Edits to a minibinder against ribosomal protein uS9

The target is uS9, a protein of the small ribosomal subunit, from Sulfurisphaera tokodaii.

Target sequence: MSQQSQVIITYARRKMARARCYITPGKGRVFVNDIPLEIIPMEVVRMKIMEPLLLAGEKISSSIDAKIYVEGGGVMGQADAARMALARALVKFTGSKELEEIYKVYDRTMLAGDPRQTESEKWMRYSARRWRQKAYR

Starting minibinder, 89 residues: ESLDEKAERIVKRLKGLSPVQYFVFWHLAKNSKEMGEKIRKFLEKKMKEYEKKAEKDPNLKKNIEMLKKKAEKRPPISIDKLERVVSNQ

The two are predicted to dock like this:
């Protein structure tokens, strides 16, 4: 059986903003809409999205690559959605209940989604189809 | 089980946290009346080590100040919740 790279995909929504995060083993490179996280100009946005990485610690943060795509809503809603998608991705990637509890203790909204995610997932599937169509060209 | 015995068990497991996690947990625990002196002293030591490191790194200093402000807005963490976080998940 061949060893294949694992891509974990997570989704999140905050108000009208939605985010998708792709996480793989890597070297700590994180991008938001193809922009490296560390050079995003708005400090409040950059810091909010950094929170899950900071809380995970250097060992975990330097072992992954993440690509986050956000759209819809306003700038702060997008930052919130990106943070949530990244936090969910890190918990799923590590399988660590410890990390999950750390996120919950720090800020309940880092992992908490809309209780009616079925409606949110339908909307995301529609958007994903459009993005996928574009990527096949 | 006495509070001292519980605190000793928790301190052993706290040794597995990252420096930033020690810093955050100190600020969540510092005002908790149920936390116990052994746990507070351990976290305070680790927090001070991290603050000293951060004095030399402006970006790190900014990051941990943000984490401190967010942690201080939270209710103080209970000893039972801290134990849950550090117990094998």
């Amino acid at each position: 059986m061949s060893q294949q790279s694992q891509v974990i995909i997570t989704y999140a929504r905050r108000k009208m903003a939605r985010a998708r995060c792709y996480i793989t083993p890597g070297k700590g490179r994180v991008f938001v809409n193809d922009i490296p996280l560390e050079i995003i100009p708005m400090e409040v946005v950059r810091m909010k999205i950094m929170e899950p990485l900071l809380l995970a610690g250097e060992k975990i943060s330097s072992s992954i690559d993440a690509k986050i795509y956000v759209e819809g809503g306003g700038v702060m809603g997008q930052a919130d959605a990106a943070r949530m998608a990244l936090a969910r991705a890190l918990v799923k990637f590590t399988g660590s209940k410890e990390l999950e509890e750390i996120y919950k203790v720090y800020d309940r909204t880092m992992l908490a989604g809309d209780p009616r995610q079925t409606e949110s997932e339908k909307w995301m599937r529609y958007s994903a189809r459009r993005w996928r169509q574009k990527a096949y060209r | 089980e006495s509070l001292d015995e519980k605190a000793e068990r928790i301190v052993k497991r706290l040794k597995g946290l990252s420096p930033v996690q020690y810093f955050v947990f100190w600020h969540l625990a510092k005002n908790s009346k149920e936390m116990g002196e052994k746990i507070r002293k351990f976290l305070e030591k680790k927090m001070k080590e991290y603050e000293k490191k951060a004095e030399k790194d402006p970006n790190l200093k900014k990051n941990i100040e943000m984490l401190k402000k967010k942690a201080e807005k939270r209710p103080p963490i209970s000893i039972d919740k801290l134990e849950r976080v550090v117990s094998n998940q």

The site on the target is mostly helical. It combines the largely nonpolar side chains of M47, L54, L55, I102, V105 and Y106 with charged ones, including E43, E51, K97, E98, E101 and D107. All structures and binding outcomes here come from computation, not measurement. Each mutant is made from the incumbent, the best design so far, and is compared with it.

1. Will Q to F at position 21, with V to L at position 85, let the binder engage the target more strongly? No, the prediction is far less strongly. In the binder's helix 2, Q21 hydrogen-bonds to the backbone of target L55, while V85 in helix 5 rests against target E101 and I102. The mutant has no reliable bound arrangement. Phenylalanine cannot make that hydrogen bond and leucine may crowd its neighbours, so either could be responsible.

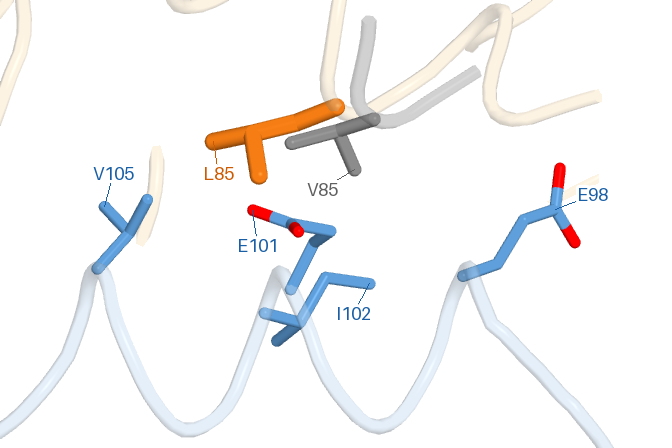
V to L at position 85, with the old side chain gray, the new one orange, and target E98, E101, I102 and V105 blue. Only one of the repeated predictions is pictured each time, with dashes for its possible hydrogen bonds; the text counts only contacts that most of the models share.

2. What verdict would you give S to A at position 18? Favourable; predicted binding rises sharply, and this mutant becomes the incumbent. The loop serine grazes target L55 and G57, and alanine is just as peripheral beside target A56 and G57. Elsewhere, binder R74 gains a hydrogen bond to the backbone of target V105 and packing against Y106. Removing the hydroxyl may let the binder settle differently, though the local contacts hardly explain so large a gain.

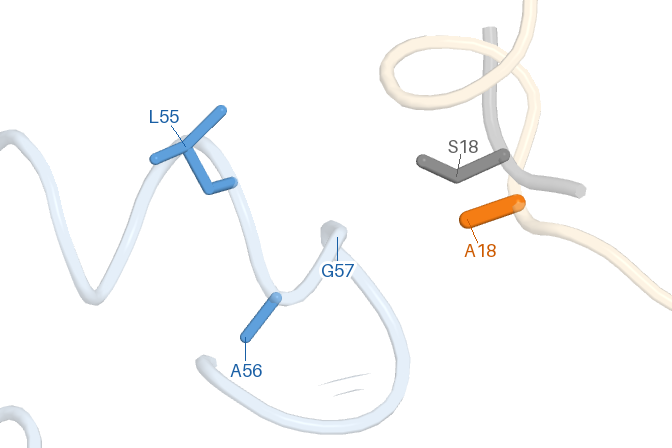
S to A at position 18, with target L55, A56 and G57.

3. Verdict on K to A at position 70? Highly detrimental in the model. From helix 4, binder K70 forms salt bridges with target E51 and D107 and lies against Y106. With alanine, the binder cannot be placed with confidence. The lysine's charge and reach seem to outweigh any repulsion from the target's nearby K48 and R83.

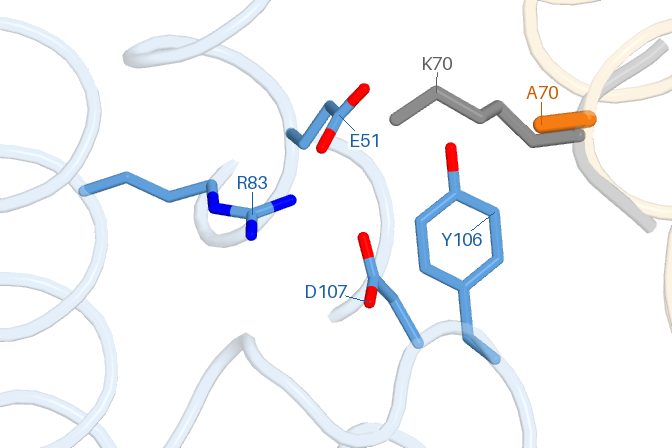
K to A at position 70, overlaid on the incumbent's pose, with target E51, R83, Y106 and D107.

4. How would you rate V to Y at position 24, with R to L at position 74, for affinity? Strongly negative, by prediction. Binder V24 in helix 2 brushes target L55 and Y106, and the binder's loop residue R74 bonds to the backbone of target V105. No dependable complex emerges for the mutant. Tyrosine may be too bulky, and leucine's side chain cannot hydrogen-bond, but their effects are not separated.

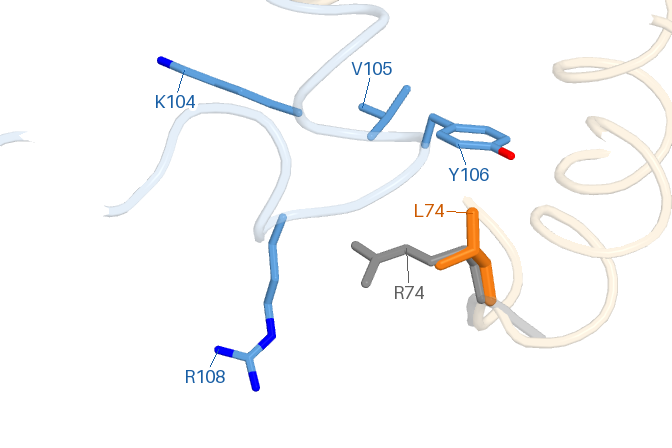
R to L at position 74, overlaid on the incumbent's pose, with target K104, V105, Y106 and R108.

5. Does K to L at position 62, with V to N at position 86, strengthen or weaken the complex? It greatly weakens the modelled complex. Binder K62 in helix 4 pairs with target E43, while V86 in helix 5 only skims target E98. The mutant's placement is uncertain. Leucine gives up the salt bridge, and asparagine, a poor helix former, may unsettle helix 5.

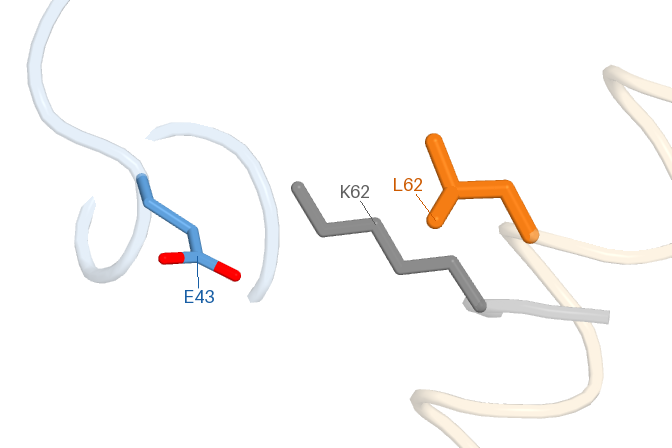
K to L at position 62, with target E43.

6. Will N to M at position 63, with N to Y at position 88, tighten the binder's hold? No, it is expected to hold far less strongly. Binder N63 in helix 4 sits against target L54, and N88 in the closing loop against target K97. Both replacements are larger and less polar, and no clear docking remains. Crowding is plausible at either position.

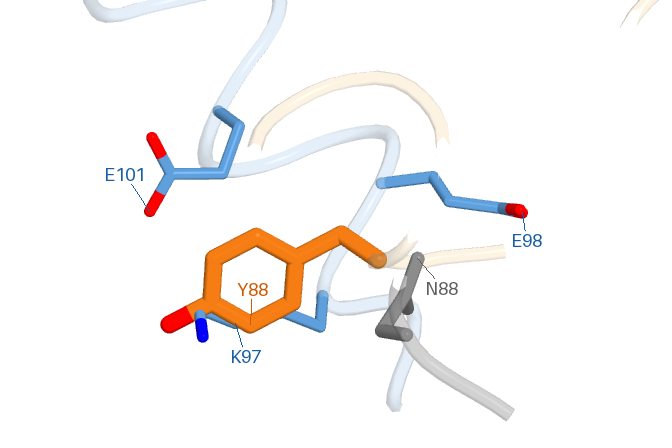
N to Y at position 88, overlaid on the incumbent's pose, with target K97, E98 and E101.

7. What verdict would you give K to V at position 81, with N to K at position 88? Unfavourable; computed binding drops steeply. Binder K81 in helix 5 leans on target V105, which the shorter valine scarcely reaches. At position 88, packing against target K97 fades to light contact with K97 and E98. Lost packing and repulsion between lysines could both contribute.

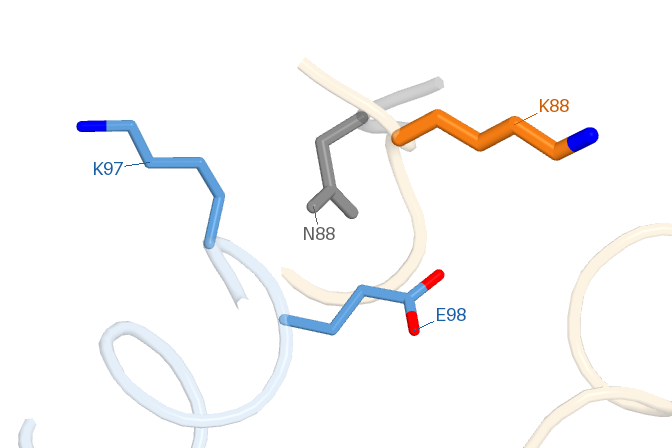
N to K at position 88, with target K97 and E98.

8. Verdict on Q to L at position 21, with V to I at position 85? Severely detrimental to predicted binding. Binder Q21 bonds to the backbone of target L55, and V85 meets target E101, whereas the mutant finds no convincing fit. As in the first mutant, a hydrogen-bonding amide goes while position 85 grows, so the two possible causes stay entangled.

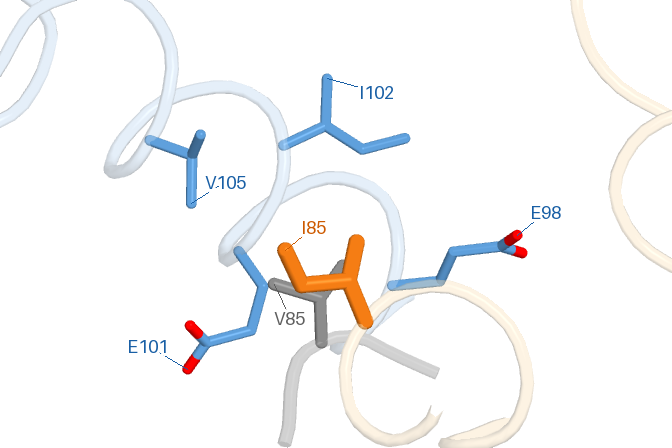
V to I at position 85, with target E98, E101, I102 and V105.

9. Is L to A at position 28 positive, negative or null for affinity? Very negative, the model suggests. Binder L28 in helix 2 makes nonpolar contact with target V105, and with alanine the bound position is unresolved. A lone methyl group probably leaves a gap at the interface or within the binder itself.

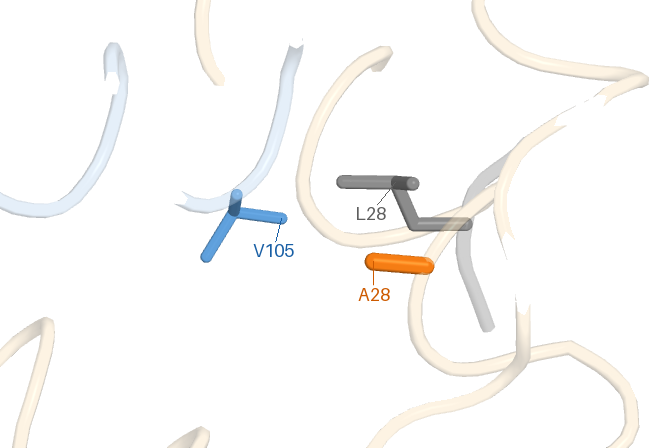
L to A at position 28, with target V105.

10. Does N to W at position 63, with R to F at position 74, strengthen or weaken the complex? It is predicted to weaken it greatly. Binder N63 lies against target L54, and R74 engages target V105 and Y106. The doubly aromatic mutant yields no trustworthy arrangement. Rings offer more nonpolar surface, but their rigid bulk may not fit at one or both positions.

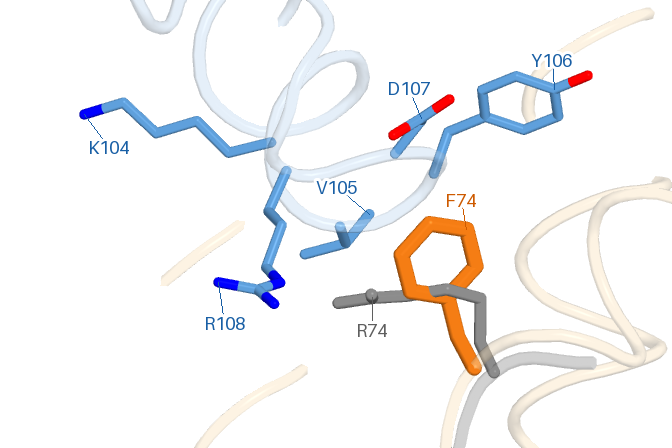
R to F at position 74, overlaid on the incumbent's pose, with target K104 through R108.

11. Will R to D at position 74 let the binder engage more strongly? No, far less strongly in the model. Arginine donates a hydrogen bond to the backbone of target V105 and rests on Y106, close to the positive R108. An acid might seem to suit that neighbour, yet the mutant has no settled placement. Aspartate may be too short to preserve contact, or may distort the binder's loop.

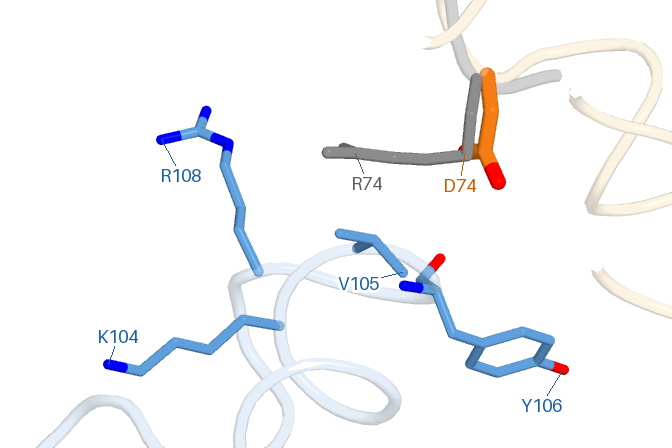
R to D at position 74, overlaid on the incumbent's pose, with target K104, V105, Y106 and R108.

12. What verdict would you give V to Y at position 86? Unfavourable; predicted binding falls a long way. Binder V86 only grazes target E98, yet tyrosine leaves the docking in doubt. So faint a contact does not explain the loss; perhaps the large ring disrupts how helix 5 sits.

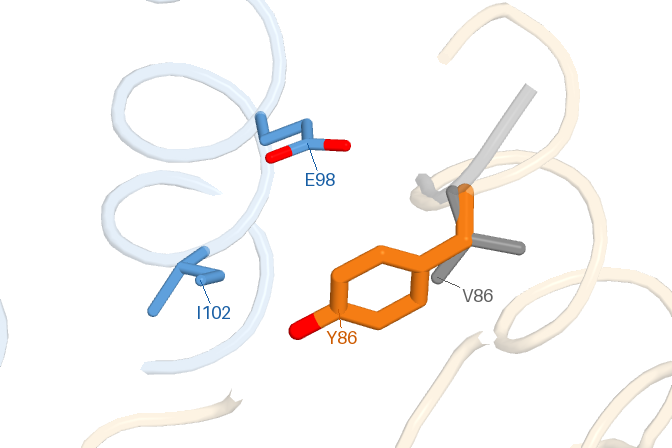
V to Y at position 86, with target E98 and I102.

13. Verdict on L to F at position 28, with N to E at position 88? Strongly detrimental, as computed. Binder L28 contacts target V105 and N88 contacts target K97, but the mutant cannot be reliably positioned. Glutamate could in principle pair with that lysine, while phenylalanine may overfill the leucine's space. Neither edit can be blamed alone.

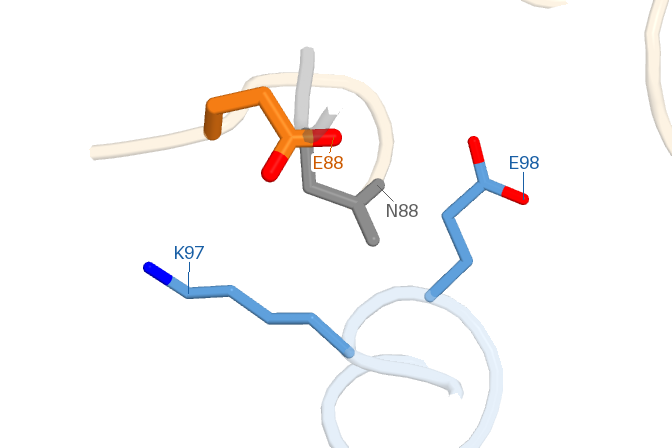
N to E at position 88, with target K97 and E98.

14. How would you rate F to I at position 25 for affinity? Negative, by prediction. Binder F25 in helix 2 presses against target I102, whereas isoleucine keeps no consistent contact with the target. Its branch next to the backbone may suit this helical position poorly.

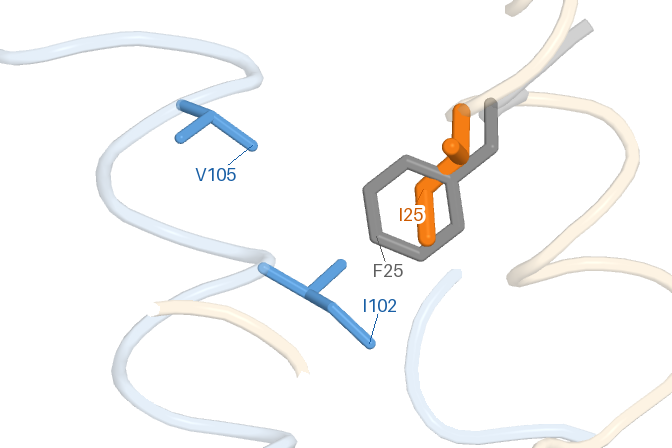
F to I at position 25, with target I102 and V105.

15. Does F to L at position 25 strengthen or weaken the complex? It greatly strengthens the modelled complex, and the edit is carried forward. Leucine trades the ring's packing against target I102 for a light touch on V105. Binder L17 now meets target E98, and binder V85 meets target I102. Meanwhile, binder K70 loses its salt bridge to target D107, and binder R74 and K81 lose their hydrogen bond and packing, respectively, with target V105. Since isoleucine is the same size, leucine's shape probably allows a better overall seating.

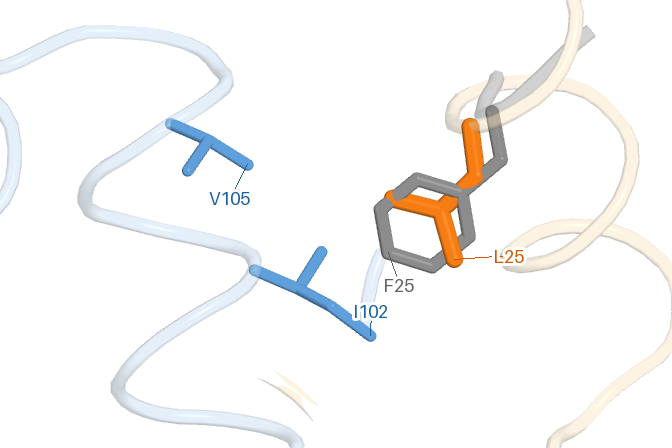
F to L at position 25, with target I102 and V105.

16. Will Y to K at position 22, with N to G at position 88, let the binder engage more strongly? Yes, more strongly by prediction, and both edits join the incumbent. Position 22 in helix 2 has no lasting target contact before or after. Glycine replaces packing against target K97 with glancing contacts to K97, E98 and E101, and binder K81 again rests on target V105. A smaller, more flexible loop residue may help, but so might the new lysine, indirectly.

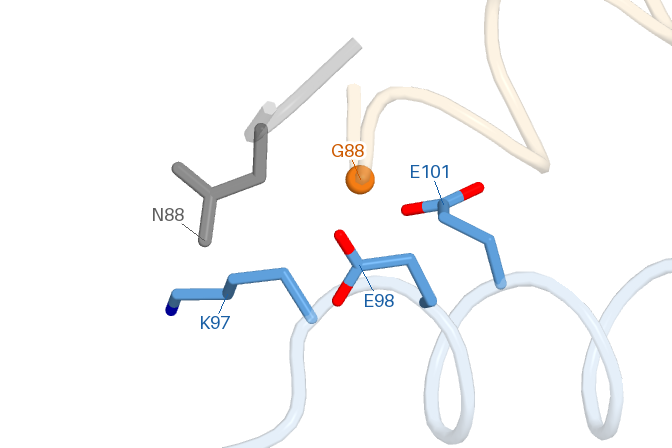
N to G at position 88, with target K97, E98 and E101.

17. What verdict would you give R to E at position 74? Neutral; predicted binding is about flat, and the incumbent stays. In this incumbent, binder R74 again bonds to the backbone of target V105, while glutamate merely brushes target V105 and Y106. Binder K70 is no longer close to the like charge of target K48, which may offset the lost bond. The contrast with aspartate could reflect glutamate's greater length or the edits adopted since.

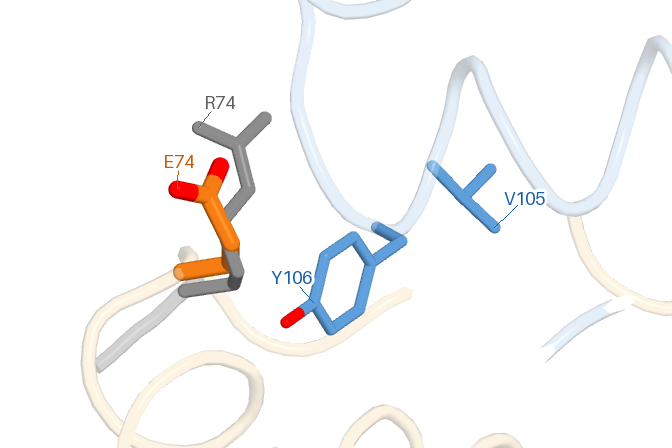
R to E at position 74, with target V105 and Y106.

18. Verdict on K to H at position 70, with V to N at position 85? Highly detrimental in the prediction. Binder K70 pairs with target E51 and lies along Y106, while V85 nestles among target E101, I102 and V105. No credible docking survives. Histidine is shorter and mostly uncharged, and asparagine puts an amide against a largely nonpolar patch, so either may do the damage.

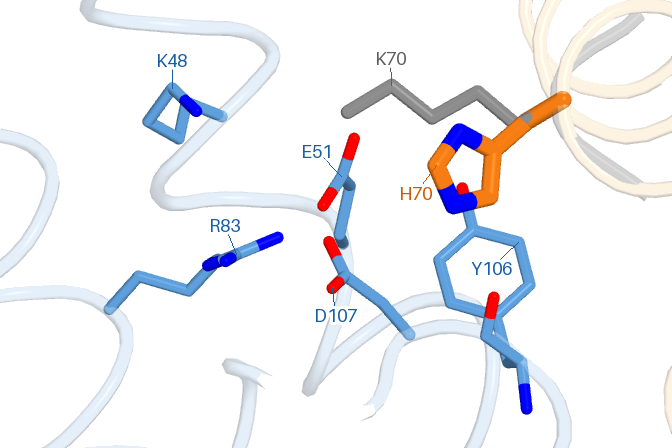
K to H at position 70, overlaid on the incumbent's pose, with target K48, E51, R83, Y106 and D107.

The best design overall is mutant 16, which carries S to A at position 18, Y to K at position 22, F to L at position 25 and N to G at position 88. It is predicted to bind far better than the start, with a confidently modelled interface.

Final sequence: ESLDEKAERIVKRLKGLAPVQKFVLWHLAKNSKEMGEKIRKFLEKKMKEYEKKAEKDPNLKKNIEMLKKKAEKRPPISIDKLERVVSGQ

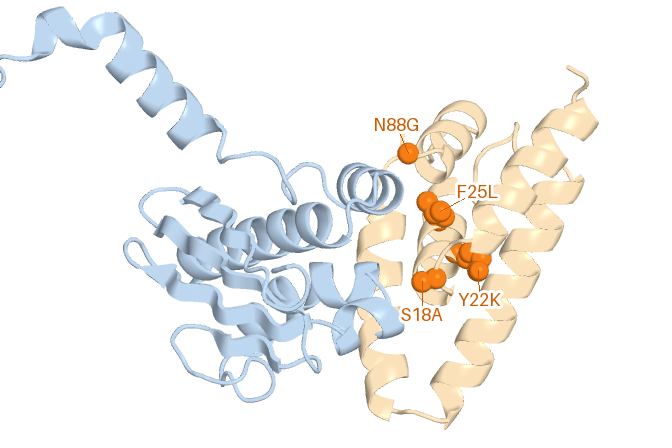
The whole final complex, with the target pale blue, the binder pale orange, and side chains that differ from the start as orange spheres.

What does this target want from a binder? The predictions favor moderately sized nonpolar side chains over its nonpolar patches: binder V20, V24 and L67 on target L55, binder M66 on target M47, binder L28 on target V105, and binder V85 on target I102 and V105. Around these, they favor a long, positive side chain at position 70 facing target E51. The best design also keeps Q21 for the backbone of target L55, K62 for target E43, N63 against target L54 and K81 against target V105, though these positions are edited only in pairs.

The clearest predicted gains come from alanine at 18 and leucine at 25, both in only light contact with the target, while lysine at 22 and glycine at 88 are supported only together. Position 74 accepts arginine or, in the final design, glutamate. The predictions argue against alanine at 28 or 70, isoleucine at 25, aspartate at 74 and tyrosine at 86. Added aromatic bulk deserves general caution, since every mutant introducing it has much weaker predicted binding.